# Designing a Minibinder Against the Lactose-Specific IIa Component

The surface this binder covers is a run of helices on the lactose-specific IIa component of the PTS system from Bacillota, a protein involved in sugar uptake. It mixes hydrophobic side chains with small, polar and charged ones.

Target sequence: MEELMLEAFKIISEAGNASASFLKAVAAAENECFEEAEVQLHTGNESLVAAHQLQTRLLQKEASGCVSEYSLIMVHAQDHLMDAILLKDMANSIIKLNRKVAALTEAVQLQN

Starting design, a helical minibinder of 86 residues: ESSITRRIRRIIRIRLRADGGLPILLEVAKNAKSPELLEAAEQAFEGYKNVLKEAIADEDDEEDEEFLEIFKKILEEFQEEIKKYQ

A model of the two together, with the target as the first chain:
């Protein structure tokens, strides 16, 4: 019960840290700071892996036949994890677009 | 480009404002009367605050600033409750 709530809050915390890092990566890429964008992607992914590991441990306990208390808090924690995963994919796409725009801008400037 | 990023940040702000689970998480943590749960909940709310701060970067919106202030007040409540166990 309390252990389940602790795990849910930890998942929410790690998912939030991941999402914040992914948004920082996007902001860095918009400023053409692509090295910083990659650092923030890496930092965010470390938090995301931590959240996935917590989720995996809970799934393994349930699969071992232990009756676990169902909790809306845990469902909510998984929602935050899914949001962070989606934001990672969106951040990667946005960074790729910003890299292409930066390269095109440089190419146009070289022609003039 | 920045238009796409601005739209994503707006969607995130809307999702955070519409998240009805945040007040419930606070009440659950307070009722548990556990310093470990309070600290974990505080870190979860800190994560929410950090996402919101990044989502509103460089945009001054009174509604978003009020929402951010609510998170700051909730975090202060957690810190005060945690002190009772120290």
């Amino acid at each position: 019960m309390e252990e389940l709530m602790l795990e849910a809050f930890k998942i929410i915390s790690e998912a939030g840290n991941a999402s914040a890092s992914f948004l920082k990566a996007v902001a860095a890429a918009e400023n053409e700071c692509f090295e910083e964008a990659e650092v923030q992607l890496h930092t965010g992914n470390e938090s995301l892996v931590a959240a996935h590991q917590l989720q995996t441990r809970l799934l393994q306990k349930e699969a071992s036949g232990c009756v676990s208390e169902y909790s809306l808090i845990m469902v909510h924690a998984q929602d935050h994890l899914m949001d962070a995963i989606l934001l990672k994919d969106m951040a990667n796409s946005i960074i790729k677009l910003n890299r292409k725009v930066a390269a095109l801008t440089e190419a146009v400037q070289l022609q003039n | 480009e920045s238009s796409i990023t601005r739209r994503i940040r707006r969607i995130i702000r809307i999702r955070l404002r519409a998240d009805g689970g945040l007040p419930i998480l606070l009440e659950v943590a307070k009722n548990a009367k556990s310093p470990e749960l309070l600290e974990a909940a505080e870190q979860a709310f800190e994560g929410y605050k950090n996402v919101l701060k990044e989502a509103i970067a460089d945009e001054d919106d009174e509604e978003d600033e009020e929402f951010l202030e609510i998170f700051k007040k909730i975090l202060e409540e957690f810190q005060e409750e945690i002190k009772k166990y120290q």

The structures and outcomes here are computed, with each predicted complex judged at its interface, and nothing is measured. Every mutant is made from the running best and compared with it, beginning with the starting design. All changes are in the binder.

## Y48F

Q: Y48, in the binder's third helix, rests against target I12 and H80 and hydrogen-bonds to target H76 and H80. What happens without its hydroxyl?

A: The modelled interaction is essentially unchanged, and the starting design stays. F48 loses the hydrogen bonds but still touches target I12 and H80, suggesting that the hydroxyl adds little.

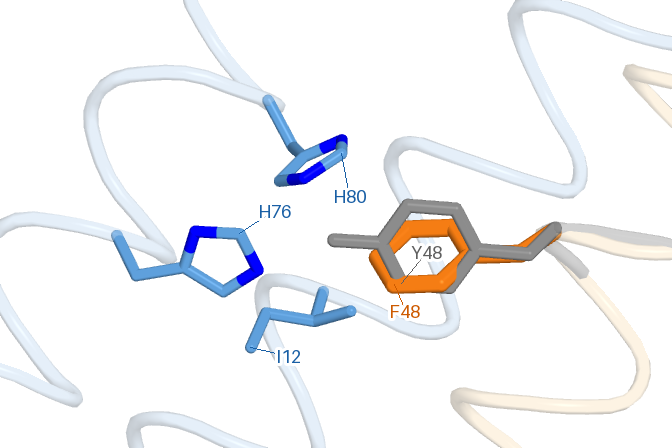
Y48F beside target I12, H76 and H80, with the old side chain gray, the new one orange and target residues blue. Each close-up shows one of several predicted models, with close polar atoms joined by dashes; the text goes by what most predictions agree on, which may be fewer bonds.

## A40I and A44M

Q: In helix 3, A40 lies against target F9 and A44 against target I12. How do larger hydrophobic side chains fare at both?

A: The mutant underperforms badly in silico and is dropped. The model cannot place it with confidence. Crowding is plausible where the helices sit so close, though either change could be responsible.

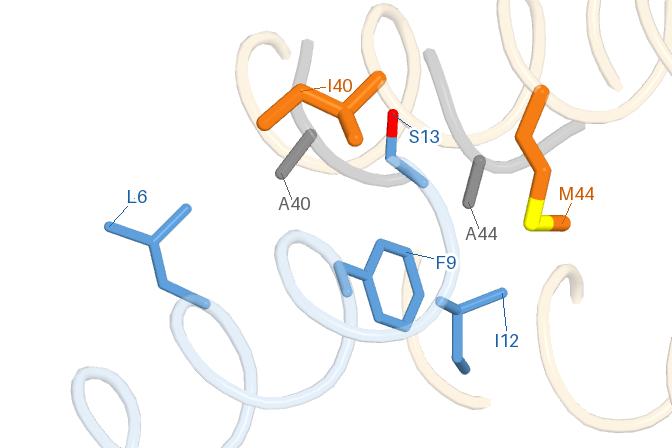
A40I and A44M with target L6, F9, I12 and S13.

## N50E

Q: N50, also in helix 3, only grazes target N17 and A20. What does a negative charge do here?

A: This mutant is less likely to bind, by the model, so N50 stays. No reliable complex emerges, and asparagine's faint contacts do not explain why.

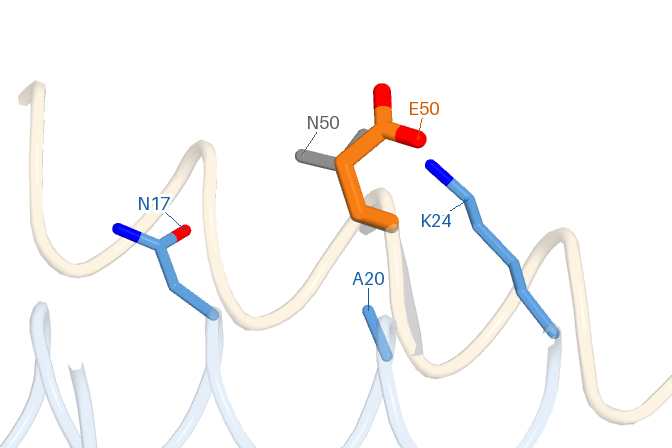
N50E near target N17, A20 and K24.

## V51L

Q: V51 in helix 3 sits over target G16. What comes of a longer hydrophobic side chain?

A: The modelled interaction gets stronger, and V51L becomes the running best. Leucine reaches target S19 and A20, probably filling space that these small residues leave open. Helix 1 also shifts: binder S3 and the I4 backbone gain hydrogen bonds to target E30, while binder I8 loses touch with target I94.

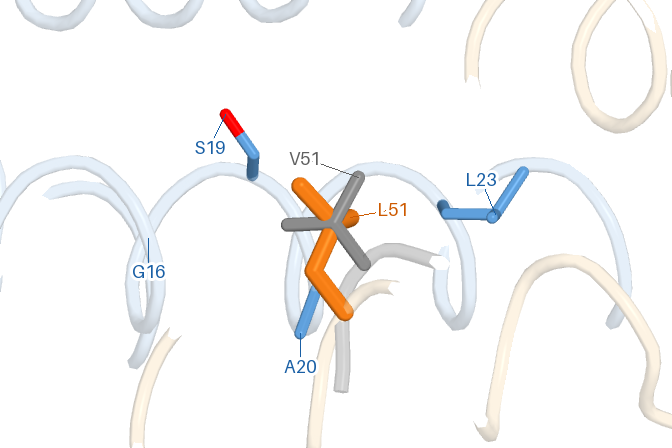
V51L with target G16, S19, A20 and L23.

## A55M

Q: One turn along, A55 just brushes target L23. How does methionine compare?

A: The mutant is much less likely to bind, by the model, and is set aside. Its placement is uncertain. There may be less room here than the light contact suggests.

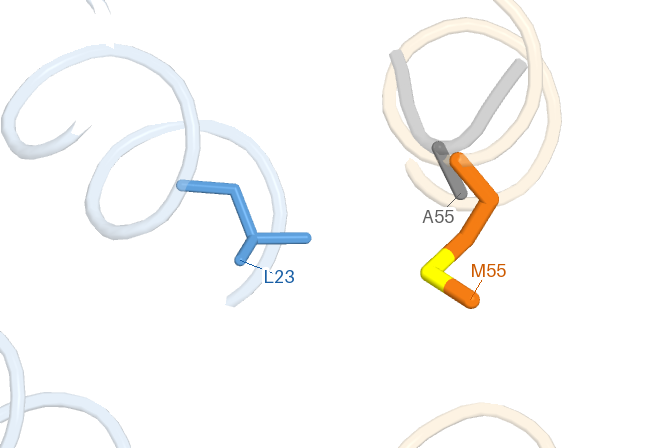
A55M next to target L23.

## E54Q

Q: E54 in helix 3 leans on target L23 and K24. What follows from swapping its acid for an amide?

A: The mutant underperforms in silico, and the running best stands. Q54 keeps target K24 but loses L23, and the hydrogen bonds from binder S3 and I4 to target E30 disappear. Losing the hydrophobic contact with L23 may be part of the cost.

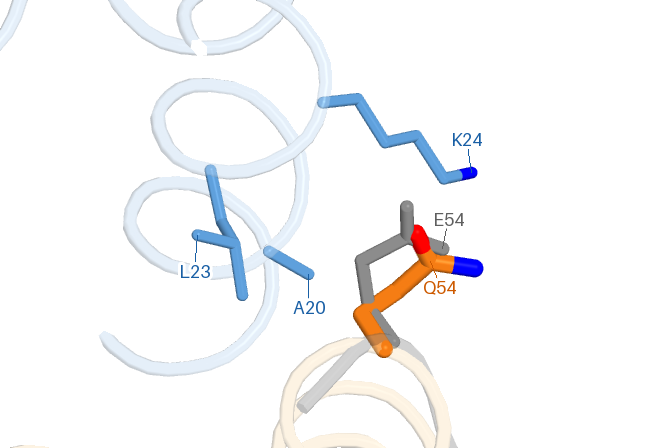
E54Q with target A20, L23 and K24.

## I4K

Q: I4 in helix 1 touches target I94, and its backbone hydrogen-bonds to target E30. What does lysine do in its place?

A: The modelled interaction gets far weaker, so I4 remains. The prediction settles on no dependable arrangement. A charged side chain is probably a poor partner for the hydrophobic target I94.

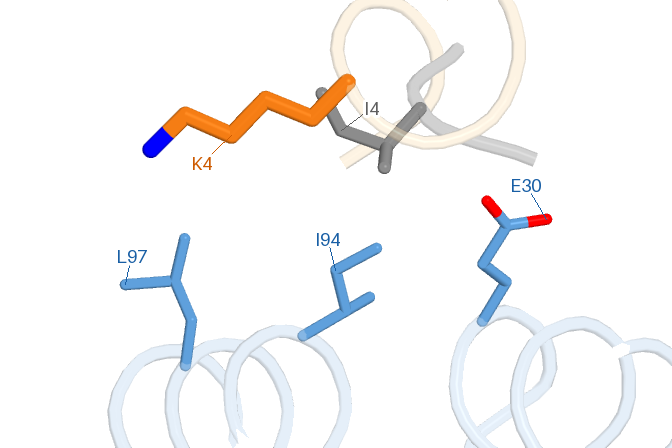
I4K with target E30, I94 and L97.

## G47H

Q: G47 in helix 3 makes glancing contact with target S13, G16 and N17. What if it gains a histidine ring?

A: The mutant underperforms by a wide margin in silico and is discarded. The model is unsure how it docks. Glycine likely lets the helices approach more closely than a ring allows.

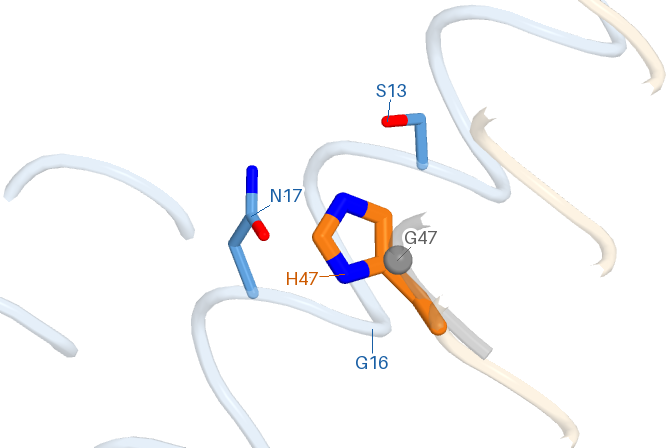
G47H opposite target S13, G16 and N17.

## L51A

Q: Binder L51 covers target S19 and A20. What is the effect of trimming it to alanine?

A: The modelled interaction gets weaker, and leucine is kept. The complex is no longer confidently predicted. Alanine, valine and leucine together suggest that this position needs enough reach to fill the space.

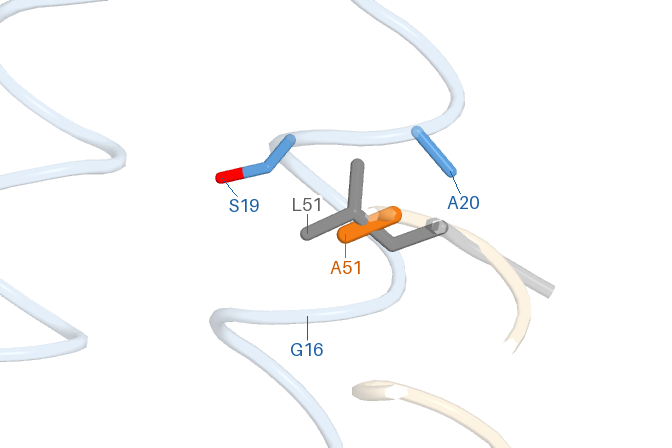
L51A with target G16, S19 and A20.

## E54D

Q: Binder E54 still contacts target L23 and K24. How does a shorter acid fare?

A: By the model, the mutant is far less likely to bind, and it goes no further. It has no trustworthy placement. Aspartate keeps the charge but offers less nonpolar surface to target L23, and it is also less comfortable in helices; either could matter.

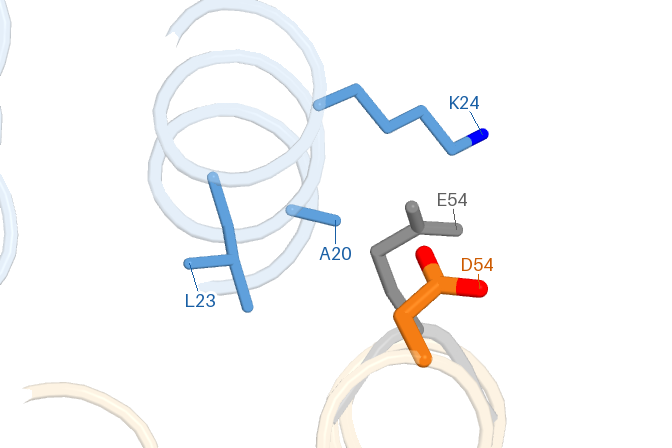
E54D with target A20, L23 and K24.

## R9H

Q: R9 in helix 1 forms a salt bridge with target E30 in the starting design, but lies along target L23 in the running best. What does histidine make of this spot?

A: The modelled interaction gets much weaker, so arginine stays. The binder's position becomes uncertain. Histidine may lack the long, flexible stem needed to reach target L23.

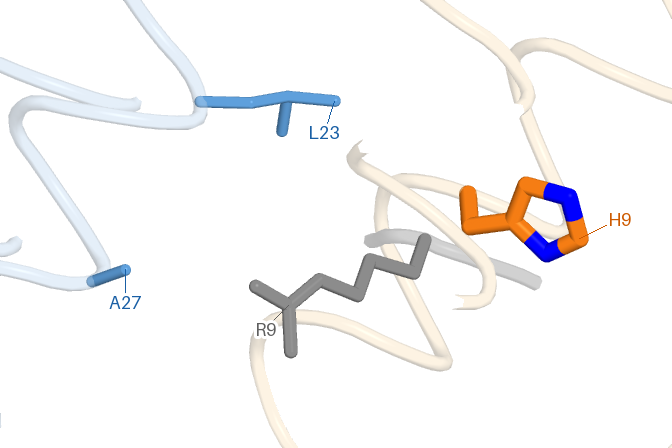
R9H near target L23 and A27.

## L37T

Q: L37, early in helix 3, contacts target M5, L6 and F9. What happens with a smaller, polar threonine?

A: The mutant outperforms in silico and takes over as the running best. T37 hydrogen-bonds to target E2 and still touches target F9. The backbone of binder K33 also bonds to E2, and a close approach between binder E36 and the like-charged E2 disappears. Threonine seems to suit this boundary between hydrophobic and acidic surface.

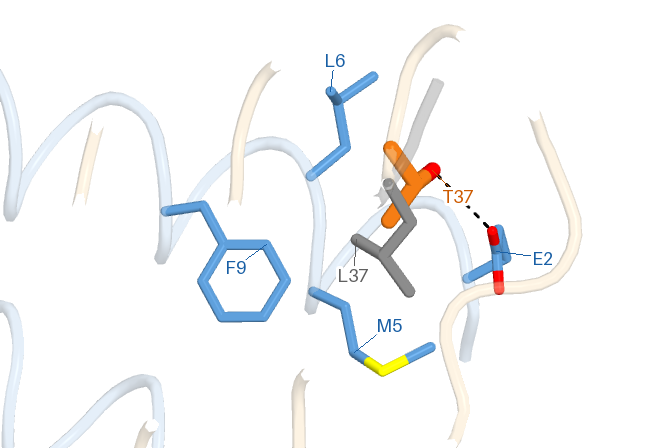
L37T with target E2, M5, L6 and F9.

## I8L and Y48L

Q: I8 in helix 1 touches target M90 and I94, while binder Y48 now touches only target H80. How does leucine do at both positions?

A: This mutant is more likely to bind, by the model, and both changes enter the running best. L8 nestles against target L23, L87 and M90, and L48 meets target I12 as well as H80. Some backbone hydrogen bonds from helix 1 to target E30 are lost. A closer hydrophobic fit may outweigh them, but neither change can be credited alone.

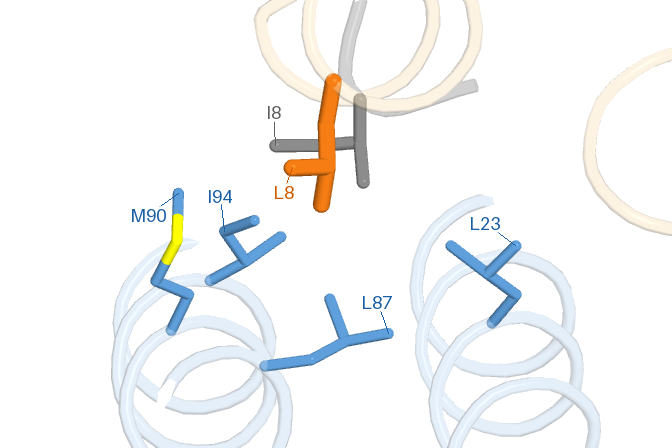
I8L with target L23, L87, M90 and I94.

## L51F and A55V

Q: Binder L51 now rests on target S19, and binder A55 skims target L23. What comes of enlarging both?

A: The mutant underperforms heavily in silico, and neither change is kept. F51 spreads across target G16, S19, L23 and L87, while V55 still hardly meets L23. The wider contact does not explain the loss. The ring may be too large, or position 55 may resist bulk, as A55M suggests.

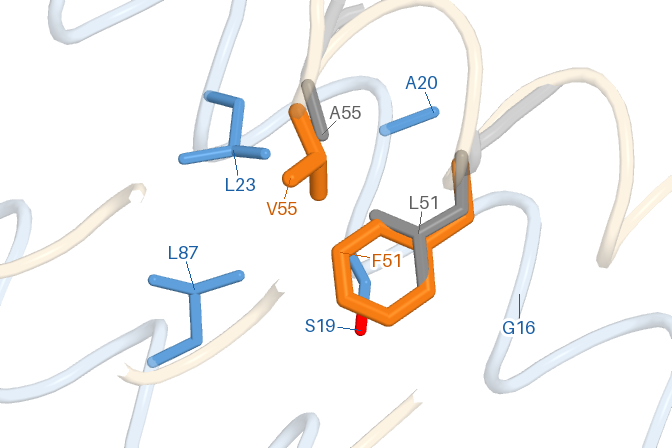
L51F and A55V with target G16, S19, A20, L23 and L87.

## A29W and A40D

Q: A29 in helix 2 lightly touches target F9, and A40 in helix 3 sits against it. How do tryptophan and aspartate fare there?

A: The modelled interaction gets far weaker, and the pair is dropped. W29 finds no consistent partner on the target, D40 lies against target L6 and F9, and binder K33 loses its bond to target E2. A charge on hydrophobic surface is a likely cost, although the tryptophan may contribute too.

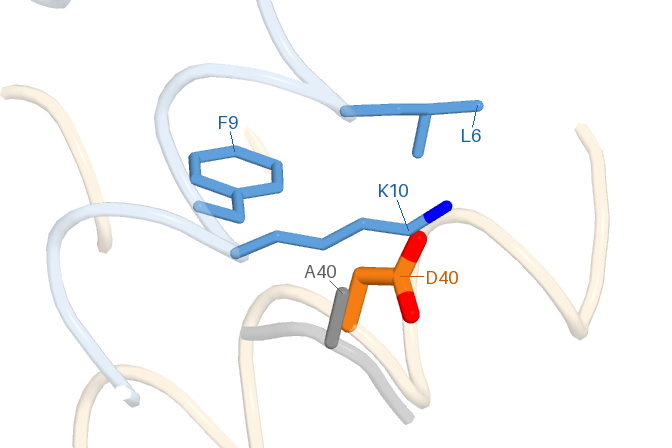
A40D with target L6, F9 and K10.

## A41S

Q: A41 in helix 3 also borders target F9. What does adding a hydroxyl do?

A: The mutant performs about the same in silico, so the running best is unchanged. S41 still touches target F9, with modest reshuffling of nearby contacts. Serine is apparently small enough to fit.

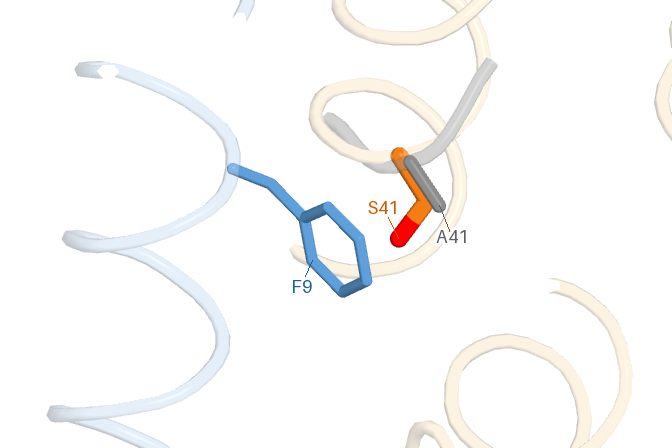
A41S beside target F9.

## E54V

Q: Binder E54 now spans target A20, L23 and K24. What if it becomes a compact, hydrophobic valine?

A: The modelled interaction gets stronger, making this the running best. V54 touches the same residues, and binder L51 regains target A20. Alongside E54Q and E54D, this suggests that nonpolar contact counts for more here than a charge opposite target K24.

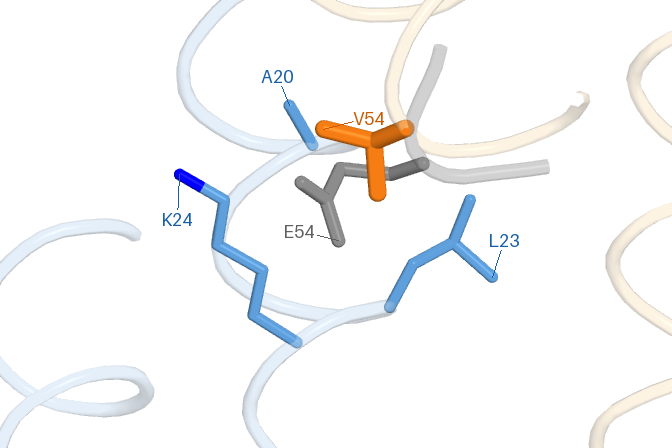
E54V with target A20, L23 and K24.

## K33Y and A41F

Q: K33, in the loop before helix 3, bonds through its backbone to target E2, and binder A41 touches target F9. What do aromatic rings do at both?

A: The mutant is much less likely to bind, by the model, and is not carried forward. Y33 keeps the backbone bond and also leans on target E2, while F41 still meets target F9. These contacts do not account for the drop. Crowding at position 41 is possible, but the changes are not tested separately.

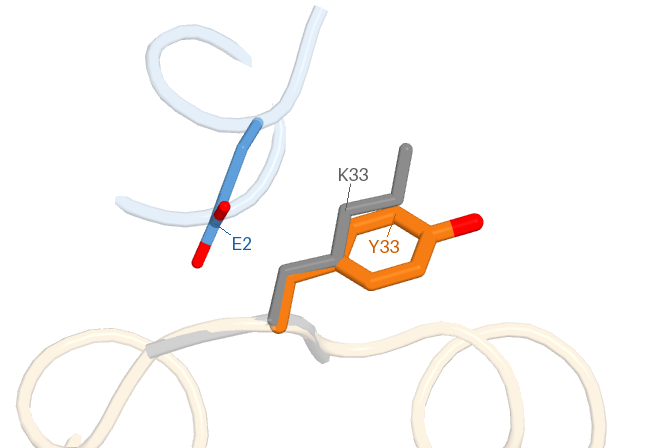
K33Y beside target E2.

## The overall best

The best design carries I8L, L37T, Y48L, V51L and E54V. It far outperforms the starting design in silico, and its interface is predicted with confidence.

Final sequence: ESSITRRLRRIIRIRLRADGGLPILLEVAKNAKSPETLEAAEQAFEGLKNLLKVAIADEDDEEDEEFLEIFKKILEEFQEEIKKYQ

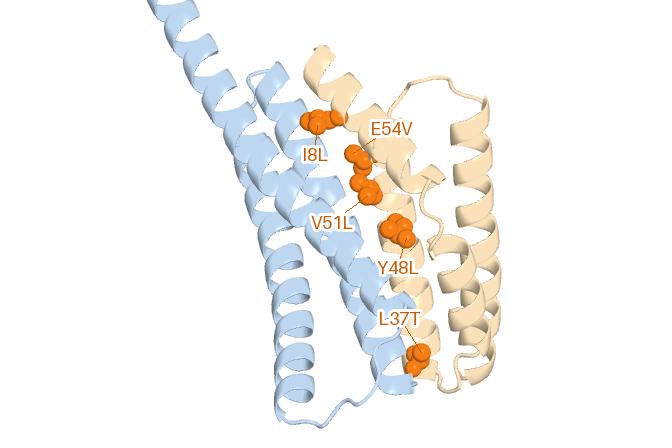
The final complex, with the target pale blue, the binder pale orange and side chains that differ from the start as orange spheres.

## What this target wants from a binder

The predictions favor medium-sized aliphatic side chains along helix 3: L51 over target S19 and A20, and V54 against target A20, L23 and K24. Leucines at binder positions 8 and 48 are favored as a pair, the first meeting target L23 and M90 and the second target I12 and H80. Binder I4 covers target I94, and binder L25 touches target F9, I12 and I73.

Polar contacts complete the modelled interface. Threonine is favored over leucine at binder position 37, where it joins the K33 and S34 loop in bonding to target E2. Binder T5 bonds to target E30, R15 to target D83 and D19 to target H76 and H80, though none of those side chains is varied here.

The predictions also favor keeping binder G47 and A55 small. The same probably holds for A40, A41 and A44, although larger residues appear there only in paired changes. In the binder, they argue against lysine at 4, histidine at 9, glutamate at 50, alanine at 51, and glutamine or aspartate at 54.